Designing a minibinder against pyridoxamine 5'-phosphate oxidase

The target was pyridoxamine 5'-phosphate oxidase from the Terrabacteria group, possibly a single domain of it.

Target sequence: MSVREREEFLAGTHIGVLSVPDGRAPLLIPIWYAYTPGGDVRISTSSGTRKYDLIRTAPAVGFAVQQEAMPYRYVSVDGPVAGHEPVDPAEYREWSIRYLGPEQGERFFAAVQDDLGGWVTFRIRPERWRTFDFGKEFT

Starting binder sequence: MDEIAKLLIEYAEKYGSDISAEEIEELITKHSNDPKFFAFLAAFKQADEKTKEKILKLLLEWMQE

Predicted complex (target, then binder):
Amino acid sequence: MSVREREEFLAGTHIGVLSVPDGRAPLLIPIWYAYTPGGDVRISTSSGTRKYDLIRTAPAVGFAVQQEAMPYRYVSVDGPVAGHEPVDPAEYREWSIRYLGPEQGERFFAAVQDDLGGWVTFRIRPERWRTFDFGKEFT
Amino acid sequence: MDEIAKLLIEYAEKYGSDISAEEIEELITKHSNDPKFFAFLAAFKQADEKTKEKILKLLLEWMQE
Repeated sequence: MSVREREEFLAGTHIGVLSVPDGRAPLLIPIWYAYTPGGDVRISTSSGTRKYDLIRTAPAVGFAVQQEAMPYRYVSVDGPVAGHEPVDPAEYREWSIRYLGPEQGERFFAAVQDDLGGWVTFRIRPERWRTFDFGKEFT
Repeated sequence: MDEIAKLLIEYAEKYGSDISAEEIEELITKHSNDPKFFAFLAAFKQADEKTKEKILKLLLEWMQE
């Protein structure tokens, strides 16, 4: 994929998989995320979990998304955790709508919005990219 | 997936719902190919215990629509 193609694919709506160092084999976590081309991958989780602690101390993490419908495509990135911040409720509402649709996303956000205290958004900087697009055949 | 069925059954029993374990398993089977089902699960895995219970309630309500 070109730079534009891989960034546009990652900016789409997918359930991603986060890879975090955890001793022998990394922890692999299906997770909601957000990405804007040129930026970092943003993921959110509650503090006080084991996965939160692992992410906080990791020198680098991986992140992958795929499309299983034809044409098959995937994008994988890895890099450092560039920073973290408290979850922004307005951003998490947008995620809820994007993943669950307008009706269920609003109901979901309304139900959980008062519990977002102590949730953290991590920013993962994509330093290395690996991509595949089955729709691109021999030229 | 077996774990989410157990949790929904436990939730239903705890709060006196009259939905049976068999009905819950049928709802899961009906919805398991819907992208929203997997989106609910991904959010569930990131939540603390109090929020997990709210997500289970929302998931069960959505599957019954």

All structures and effects on binding were computed, not measured, and may be mistaken.

The first candidate changed the binder's Ala42 to Leu, Ala47 to Asn, Asp48 to Asn and Ile55 to Val. On the target, Ala42 had touched Ile15, Ala47 Trp119 and Ile55 Phe108, while Asp48 had grazed Ser46 and Trp119. Placed in the starting design, these changes shifted predicted binding unfavorably. Leu42 reached further, to the target's Pro30, Ile31 and Trp32, but Asn47 left Trp119 for Phe108, and hydrogen bonds to the target's Lys51 and Leu100 disappeared. The added bulk may have unseated the binder's third helix. The starting design remained the current lead, on which each candidate was built until another surpassed it.

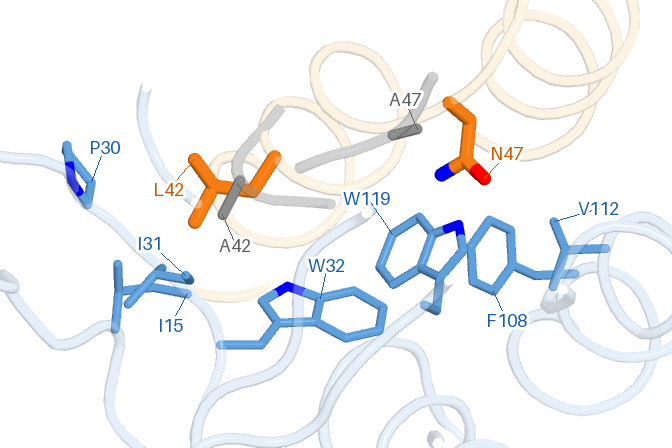
Ala42 to Leu and Ala47 to Asn near the target's Ile15, Trp32 and Trp119, with old side chains gray, new ones orange and target residues blue. The close-ups each come from a single predicted structure, whose polar contacts are dashed; some don't hold up in repeat predictions, and the text doesn't count them.

The next candidate changed Phe40 to Asn, Ala42 to Ile, Ala43 to His and Glu65 to Thr. The first three, in the third helix, had lain against the target's Ile15, Trp32, Leu100 and Phe108, and the terminal Glu65 had bonded to its Gln104 and Arg107. Versus the current lead, this variant was predicted to be much the weaker binder. It could not be placed reliably on the target, perhaps because polar groups now faced a hydrophobic surface.

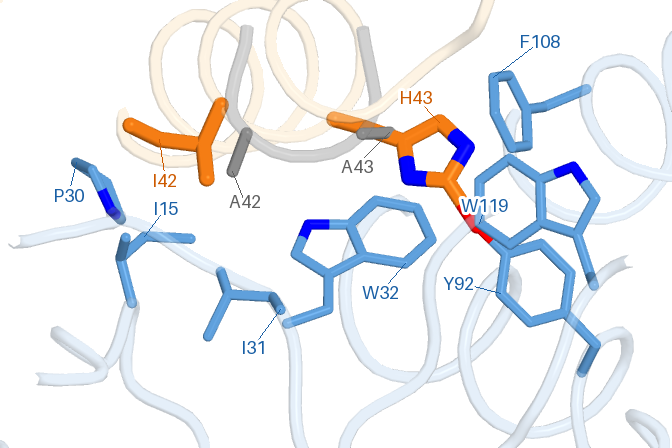
Ala43 to His and Ala42 to Ile near the target's Ile15, Trp32 and Phe108.

Gln46, at the end of the third helix, was then changed to Ala. It had packed against the target's Ile31, Thr45, Lys51 and Trp119 and hydrogen-bonded to Thr45 and Ser46. The variant behaved in the model as an improved binder and became the current lead. Ala46 kept its backbone bonds to Thr45 and Ser46, and the binder's Asp48 gained a hydrogen bond to Ser46. A methyl group probably let the helix end settle against this target strand without burying a polar amide.

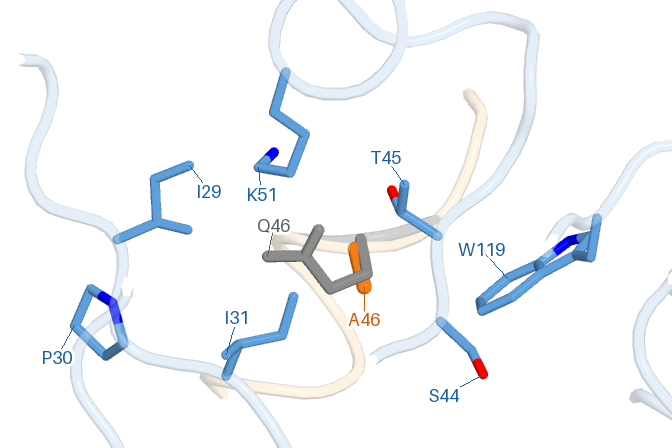
Gln46 to Ala among the target's Ile31, Thr45, Lys51 and Trp119.

Another candidate changed both Asp48 and Leu58 to Tyr. Asp48, in the loop after the third helix, had bonded to the target's Ser46, and Leu58, in the fourth helix, had rested on its Phe108 and Ala111. The pair shifted predicted binding very unfavorably. Tyr48 held Ser46 only through its backbone. Tyr58 hydrogen-bonded to the target's Gln104 but left Ala111, to which the binder's Lys54 also lost its bond. A large ring may have pushed the fourth helix outward, although either change could have been responsible.

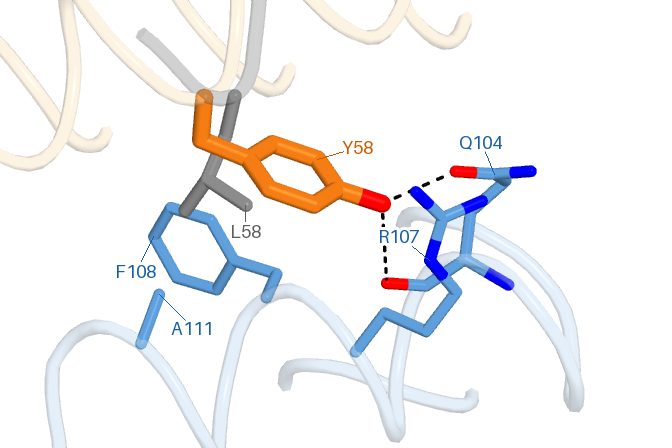
Leu58 to Tyr beside the target's Gln104, Arg107, Phe108 and Ala111.

In the third helix, Phe38 was changed to Lys and Lys45 to Ser. Phe38 had covered the target's Ile15 and Pro30, and the backbone of Lys45 had bonded to its Lys51. Versus the current lead, the variant was predicted to be the stronger binder, and both changes were kept. Lys38 only brushed Ile15, Ser45 preserved the backbone bond, and Ala46 gained contact with the target's Ile31. Removing a positive charge near Lys51 may have helped, but the two changes were not tested separately.

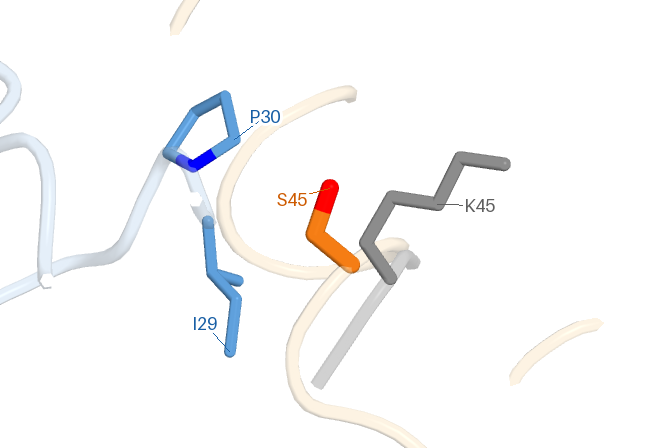
Lys45 to Ser near the target's Ile29 and Pro30.

The following candidate changed Lys38 to Asp, Ala43 to Met, Ser45 to Phe and Trp62 to Tyr. On the target, Lys38 had skimmed Ile15, Ala43 had sat against Trp32 and Phe108, Ser45 had bonded to Lys51, and Trp62 had touched Gln104. The variant behaved computationally as a severely compromised binder. Met43 extended to the target's Tyr92 and Trp119, while Ala46 lost its packing on Thr45 and Trp119. Larger side chains at 43 and 45 plausibly lifted the helix end away.

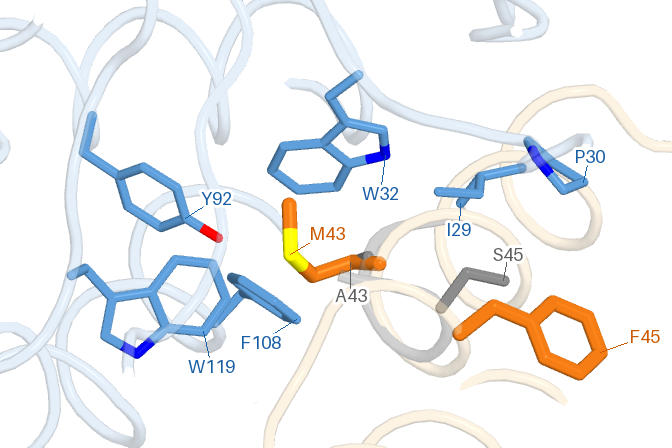
Ala43 to Met and Ser45 to Phe near the target's Pro30, Trp32, Tyr92 and Trp119.

Next, Lys38 was changed to Phe, Ala39 to Leu, Ala43 to Ser and Lys50 to Gln. Lys38 had lain near the target's Ile15, the two alanines had met its Trp32, Tyr99 and Phe108, and Lys50 had formed a salt bridge with its Asp115. In the current lead, these changes shifted modelled binding sharply for the worse. Leu39 reached Ile15, but Ala42 and Ala46 both lost the target's Ile31, and Gln50 offered Asp115 a hydrogen bond without charge pairing. Crowding at 39, a hydroxyl among aromatic rings at 43 and the lost charge could each have contributed.

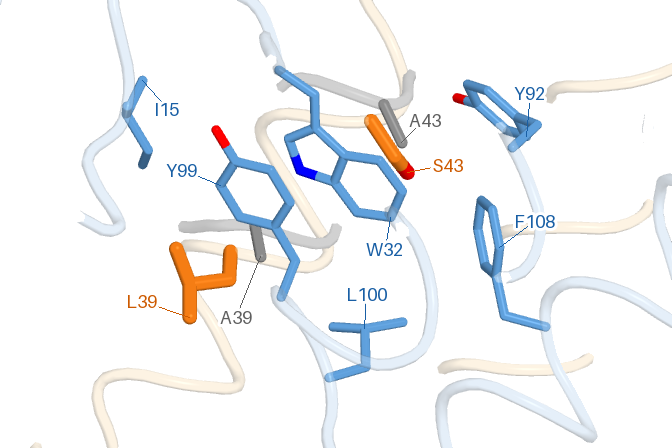
Ala39 to Leu and Ala43 to Ser near the target's Ile15, Trp32, Tyr99 and Phe108.

Phe40, which packed against the target's Leu100 and Phe108, was changed to Tyr. Versus the current lead, the variant was predicted to be about as good a binder, and it was not adopted. Tyr40 kept the packing and added a hydrogen bond to the target's Gln104. Such a bond may gain little when water could satisfy both partners equally well.

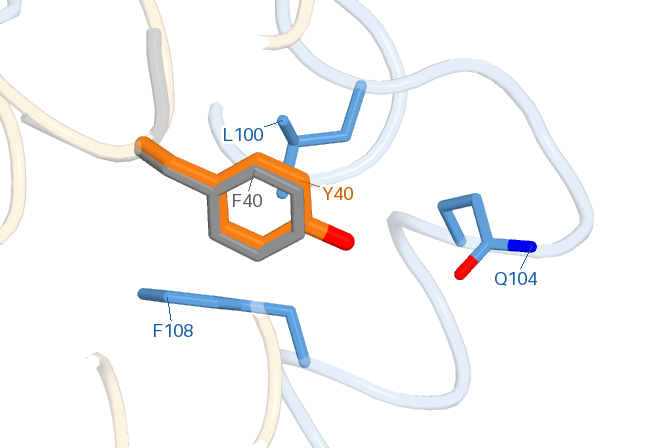
Phe40 to Tyr beside the target's Leu100, Gln104 and Phe108.

Thr29, in the second helix and without steady target contact, was changed to Lys. The variant behaved in the model as a binder equivalent to the current lead, which was retained. Lys29 also stayed clear of the target, so its charge presumably had little to act on.

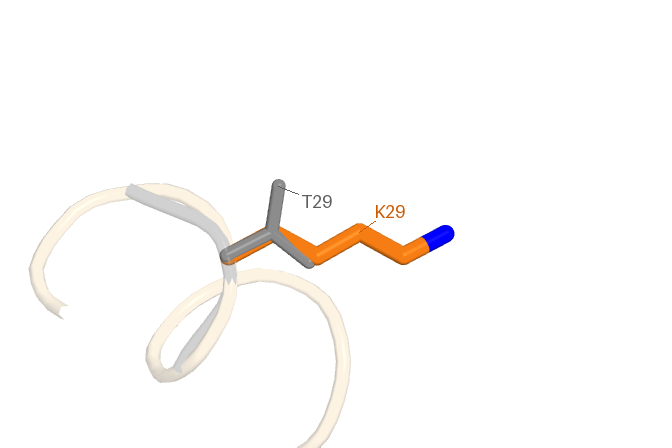
Thr29 to Lys, with no target residue near enough to draw.

Ile19, a loop residue away from the interface, was changed to Val. This left predicted binding about where it was, and the lead stood. Val19 made no lasting target contact, and the binder's fold apparently tolerated the shorter side chain.

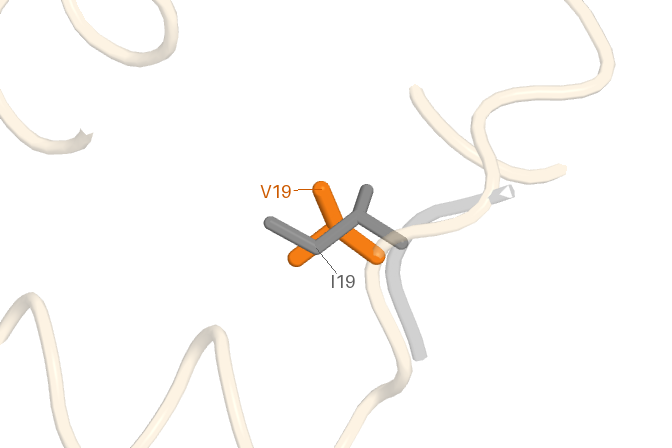
Ile19 to Val, with no target residue within drawing range.

Glu61, in the fourth helix and likewise free of steady target contact, was changed to Asp. The variant was expected to bind about as well as the current lead and was set aside. Asp61 kept the same charge and still did not engage the target, which probably explains the result.

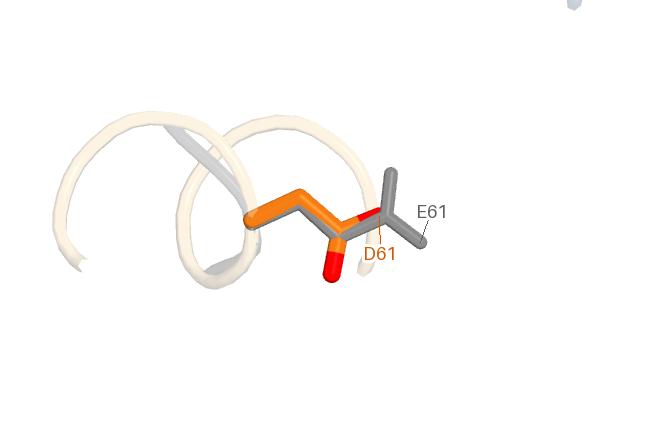
Glu61 to Asp, with no target residue close enough to show.

A further candidate changed Ala39 to Phe and Ala46 to Ile. Ala39 had touched the target's Tyr99 and bonded through its backbone to Trp32, while Ala46 had anchored the helix end to the target's Thr45 and Ser46. The variant behaved in the prediction as a badly compromised binder. Phe39 added contacts with the target's Thr13 and Ile15, but the backbone bonds from positions 45 and 46 vanished, and Ala47 lost Trp119. The larger side chains probably held the backbones too far apart to pair.

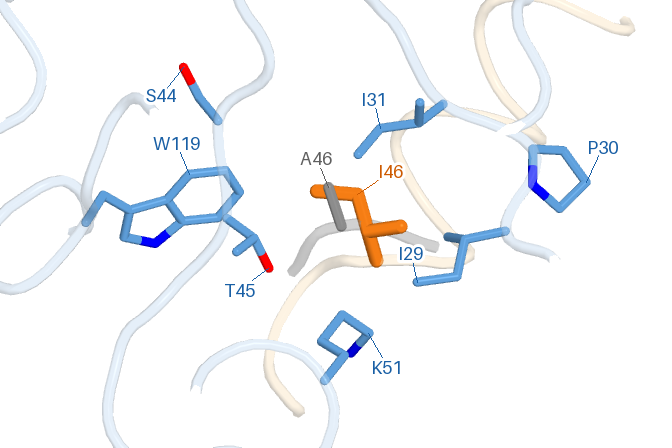
Ala46 to Ile among the target's Ile31, Thr45, Lys51 and Trp119.

Ala42, which lay against the target's Ile15, Pro30 and Ile31, was changed to Arg. Placed in the current lead, this one change shifted predicted binding very unfavorably. Arg42 touched the same residues, but Ala46 lost Ile31. A long, charged side chain probably fitted poorly on this close hydrophobic patch, where it found no acidic partner.

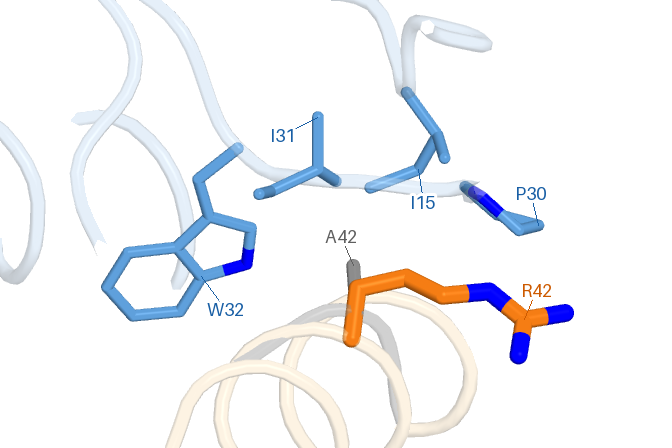
Ala42 to Arg against the target's Ile15, Pro30, Ile31 and Trp32.

Asp48, which packed on and hydrogen-bonded to the target's Ser46, was changed to Asn. Versus the current lead, the variant was predicted to be an equally good binder, and Asp was retained. Asn48 made the same contacts, suggesting that this loop position did not depend on a negative charge.

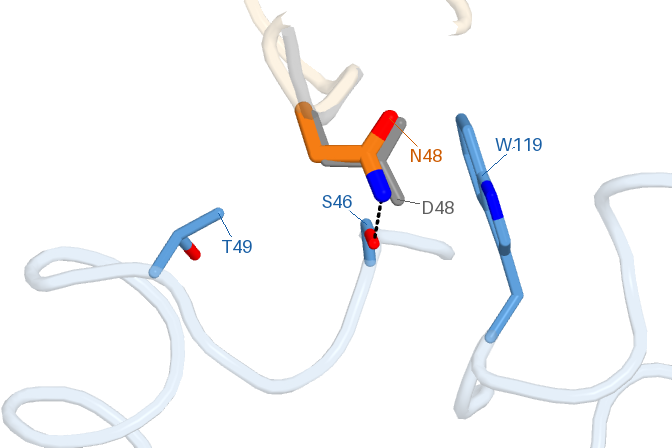
Asp48 to Asn near the target's Ser46, Thr49 and Trp119.

Ala42 was then changed to Thr, together with Ile55 to Leu. Ala42 had faced the target's Ile15, Pro30 and Ile31, and Ile55, in the fourth helix, its Phe108. The variant behaved in the model as a compromised binder. Thr42 added the target's Trp32 and Leu55 its Val112, yet Ala46 lost Ile31 and Lys54 lost its bond to Ala111. Even modest growth at 42 may have disturbed the fit, though Leu55 could have shared the blame.

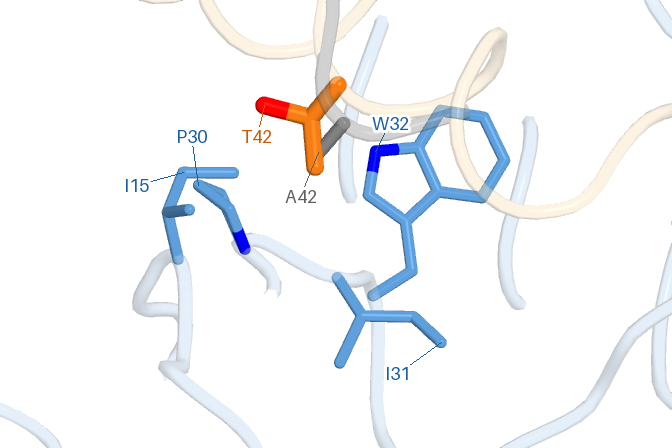
Ala42 to Thr beside the target's Ile15, Pro30, Ile31 and Trp32.

Glu65, which hydrogen-bonded to the target's Gln104 and paired with its Arg107, was changed to Asp. Predicted binding stayed essentially where it was, as did the lead. Asp65 kept both interactions, perhaps because the chain end was flexible enough to make up for its shorter reach.

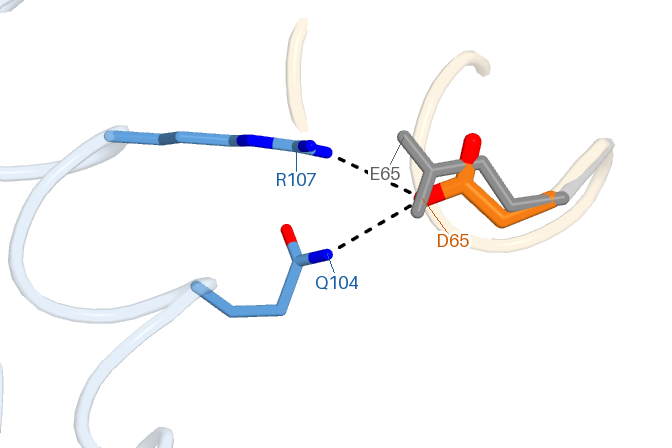
Glu65 to Asp near the target's Gln104 and Arg107.

Another candidate changed Tyr15 to Asn, Phe44 to Leu, Leu58 to Val and Glu65 to Gln. Neither Tyr15, in the first helix, nor Phe44, in the third, had steadily touched the target. Leu58 had packed on its Phe108 and Ala111, and Glu65 had bonded to its Gln104 and Arg107. Versus the current lead, the variant was predicted to be the stronger binder, and it became the new lead. Val58 lay against Arg107 and Phe108, and the binder's Ser45 and Thr51 gained packing on the target's Pro30 and Trp119, respectively, while Gln65 gave up the salt bridge. Smaller side chains may have let the helices sit closer, but the contacts did not single out a cause.

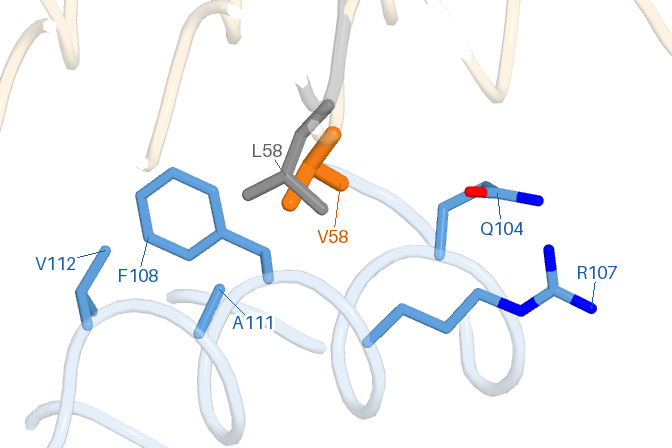
Leu58 to Val beside the target's Arg107, Phe108 and Ala111.

Ala39 was next changed to Leu, Ala42 to Phe, Asp48 to Asn and Ile55 to Gln. On the target, Ala39 had met Trp32 and Tyr99, Ala42 the patch around Ile31, Asp48 Ser46 and Ile55 Phe108. The variant behaved computationally as a severely compromised binder. Leu39 reached Ile15, Phe42 lost Ile31, and Gln55 set a polar amide against Phe108. Since Asn48 had been neutral alone, crowding at 39 and 42 or polarity at 55 was the likelier cause.

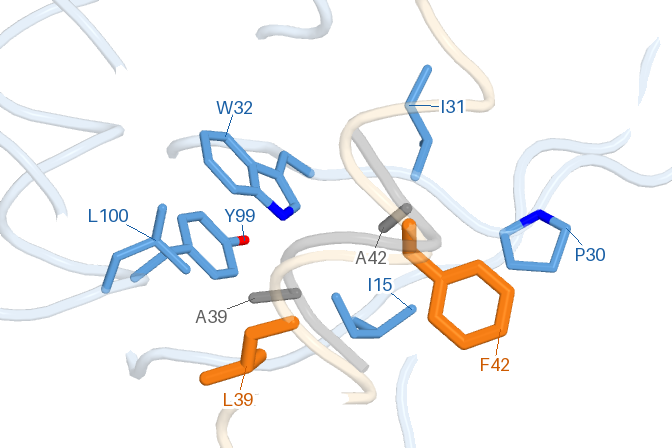
Ala39 to Leu and Ala42 to Phe near the target's Ile15, Ile31, Trp32 and Tyr99.

The best design overall therefore carried Tyr15 to Asn, Phe38 to Lys, Phe44 to Leu, Lys45 to Ser, Gln46 to Ala, Leu58 to Val and Glu65 to Gln. It was predicted to bind far better than the starting design, through a confidently modelled interface in which Lys38 formed a salt bridge with the target's Glu68.

Final binder sequence: MDEIAKLLIEYAEKNGSDISAEEIEELITKHSNDPKFKAFLAALSAADEKTKEKILKVLLEWMQQ

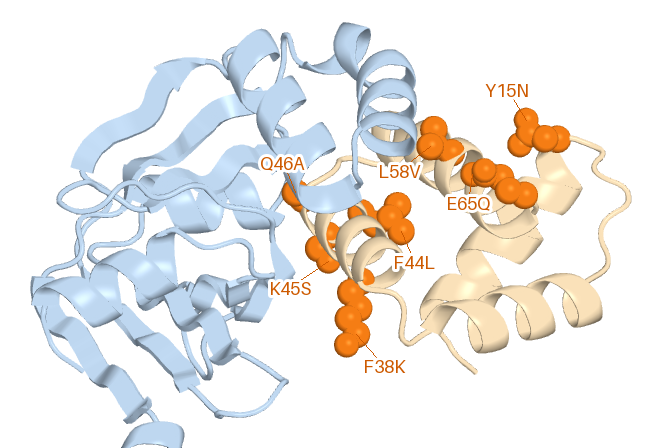
The final complex, with the target pale blue, the binder pale orange and side chains that differ from the start as orange spheres.

The predictions favored a binder whose third helix lay close to the target, with alanines at 39, 42, 43, 46 and 47 facing the target's Ile15, Pro30, Ile31, Trp32 and Trp119. Small side chains appeared to leave room for backbone hydrogen bonds from Ala39 to Trp32, from Ser45 to Lys51, and from Ala46 to Thr45 and Ser46. The evidence was most direct at 42 and 46, which were changed alone.

Around the target's Phe108, the favored designs had an aromatic ring at 40 and aliphatic side chains at 55 and 58. They kept Lys50, Thr51 and Lys54 beside the target's Asp115, and Trp62 against its Gln104. Position 48 accepted Asp or Asn, and the salt bridge from position 65 appeared dispensable. The predictions argued against bulk or charge on the alanine face, and more tentatively against polar groups beside Phe108. Added contacts did not make up for a disturbed fit along the third helix.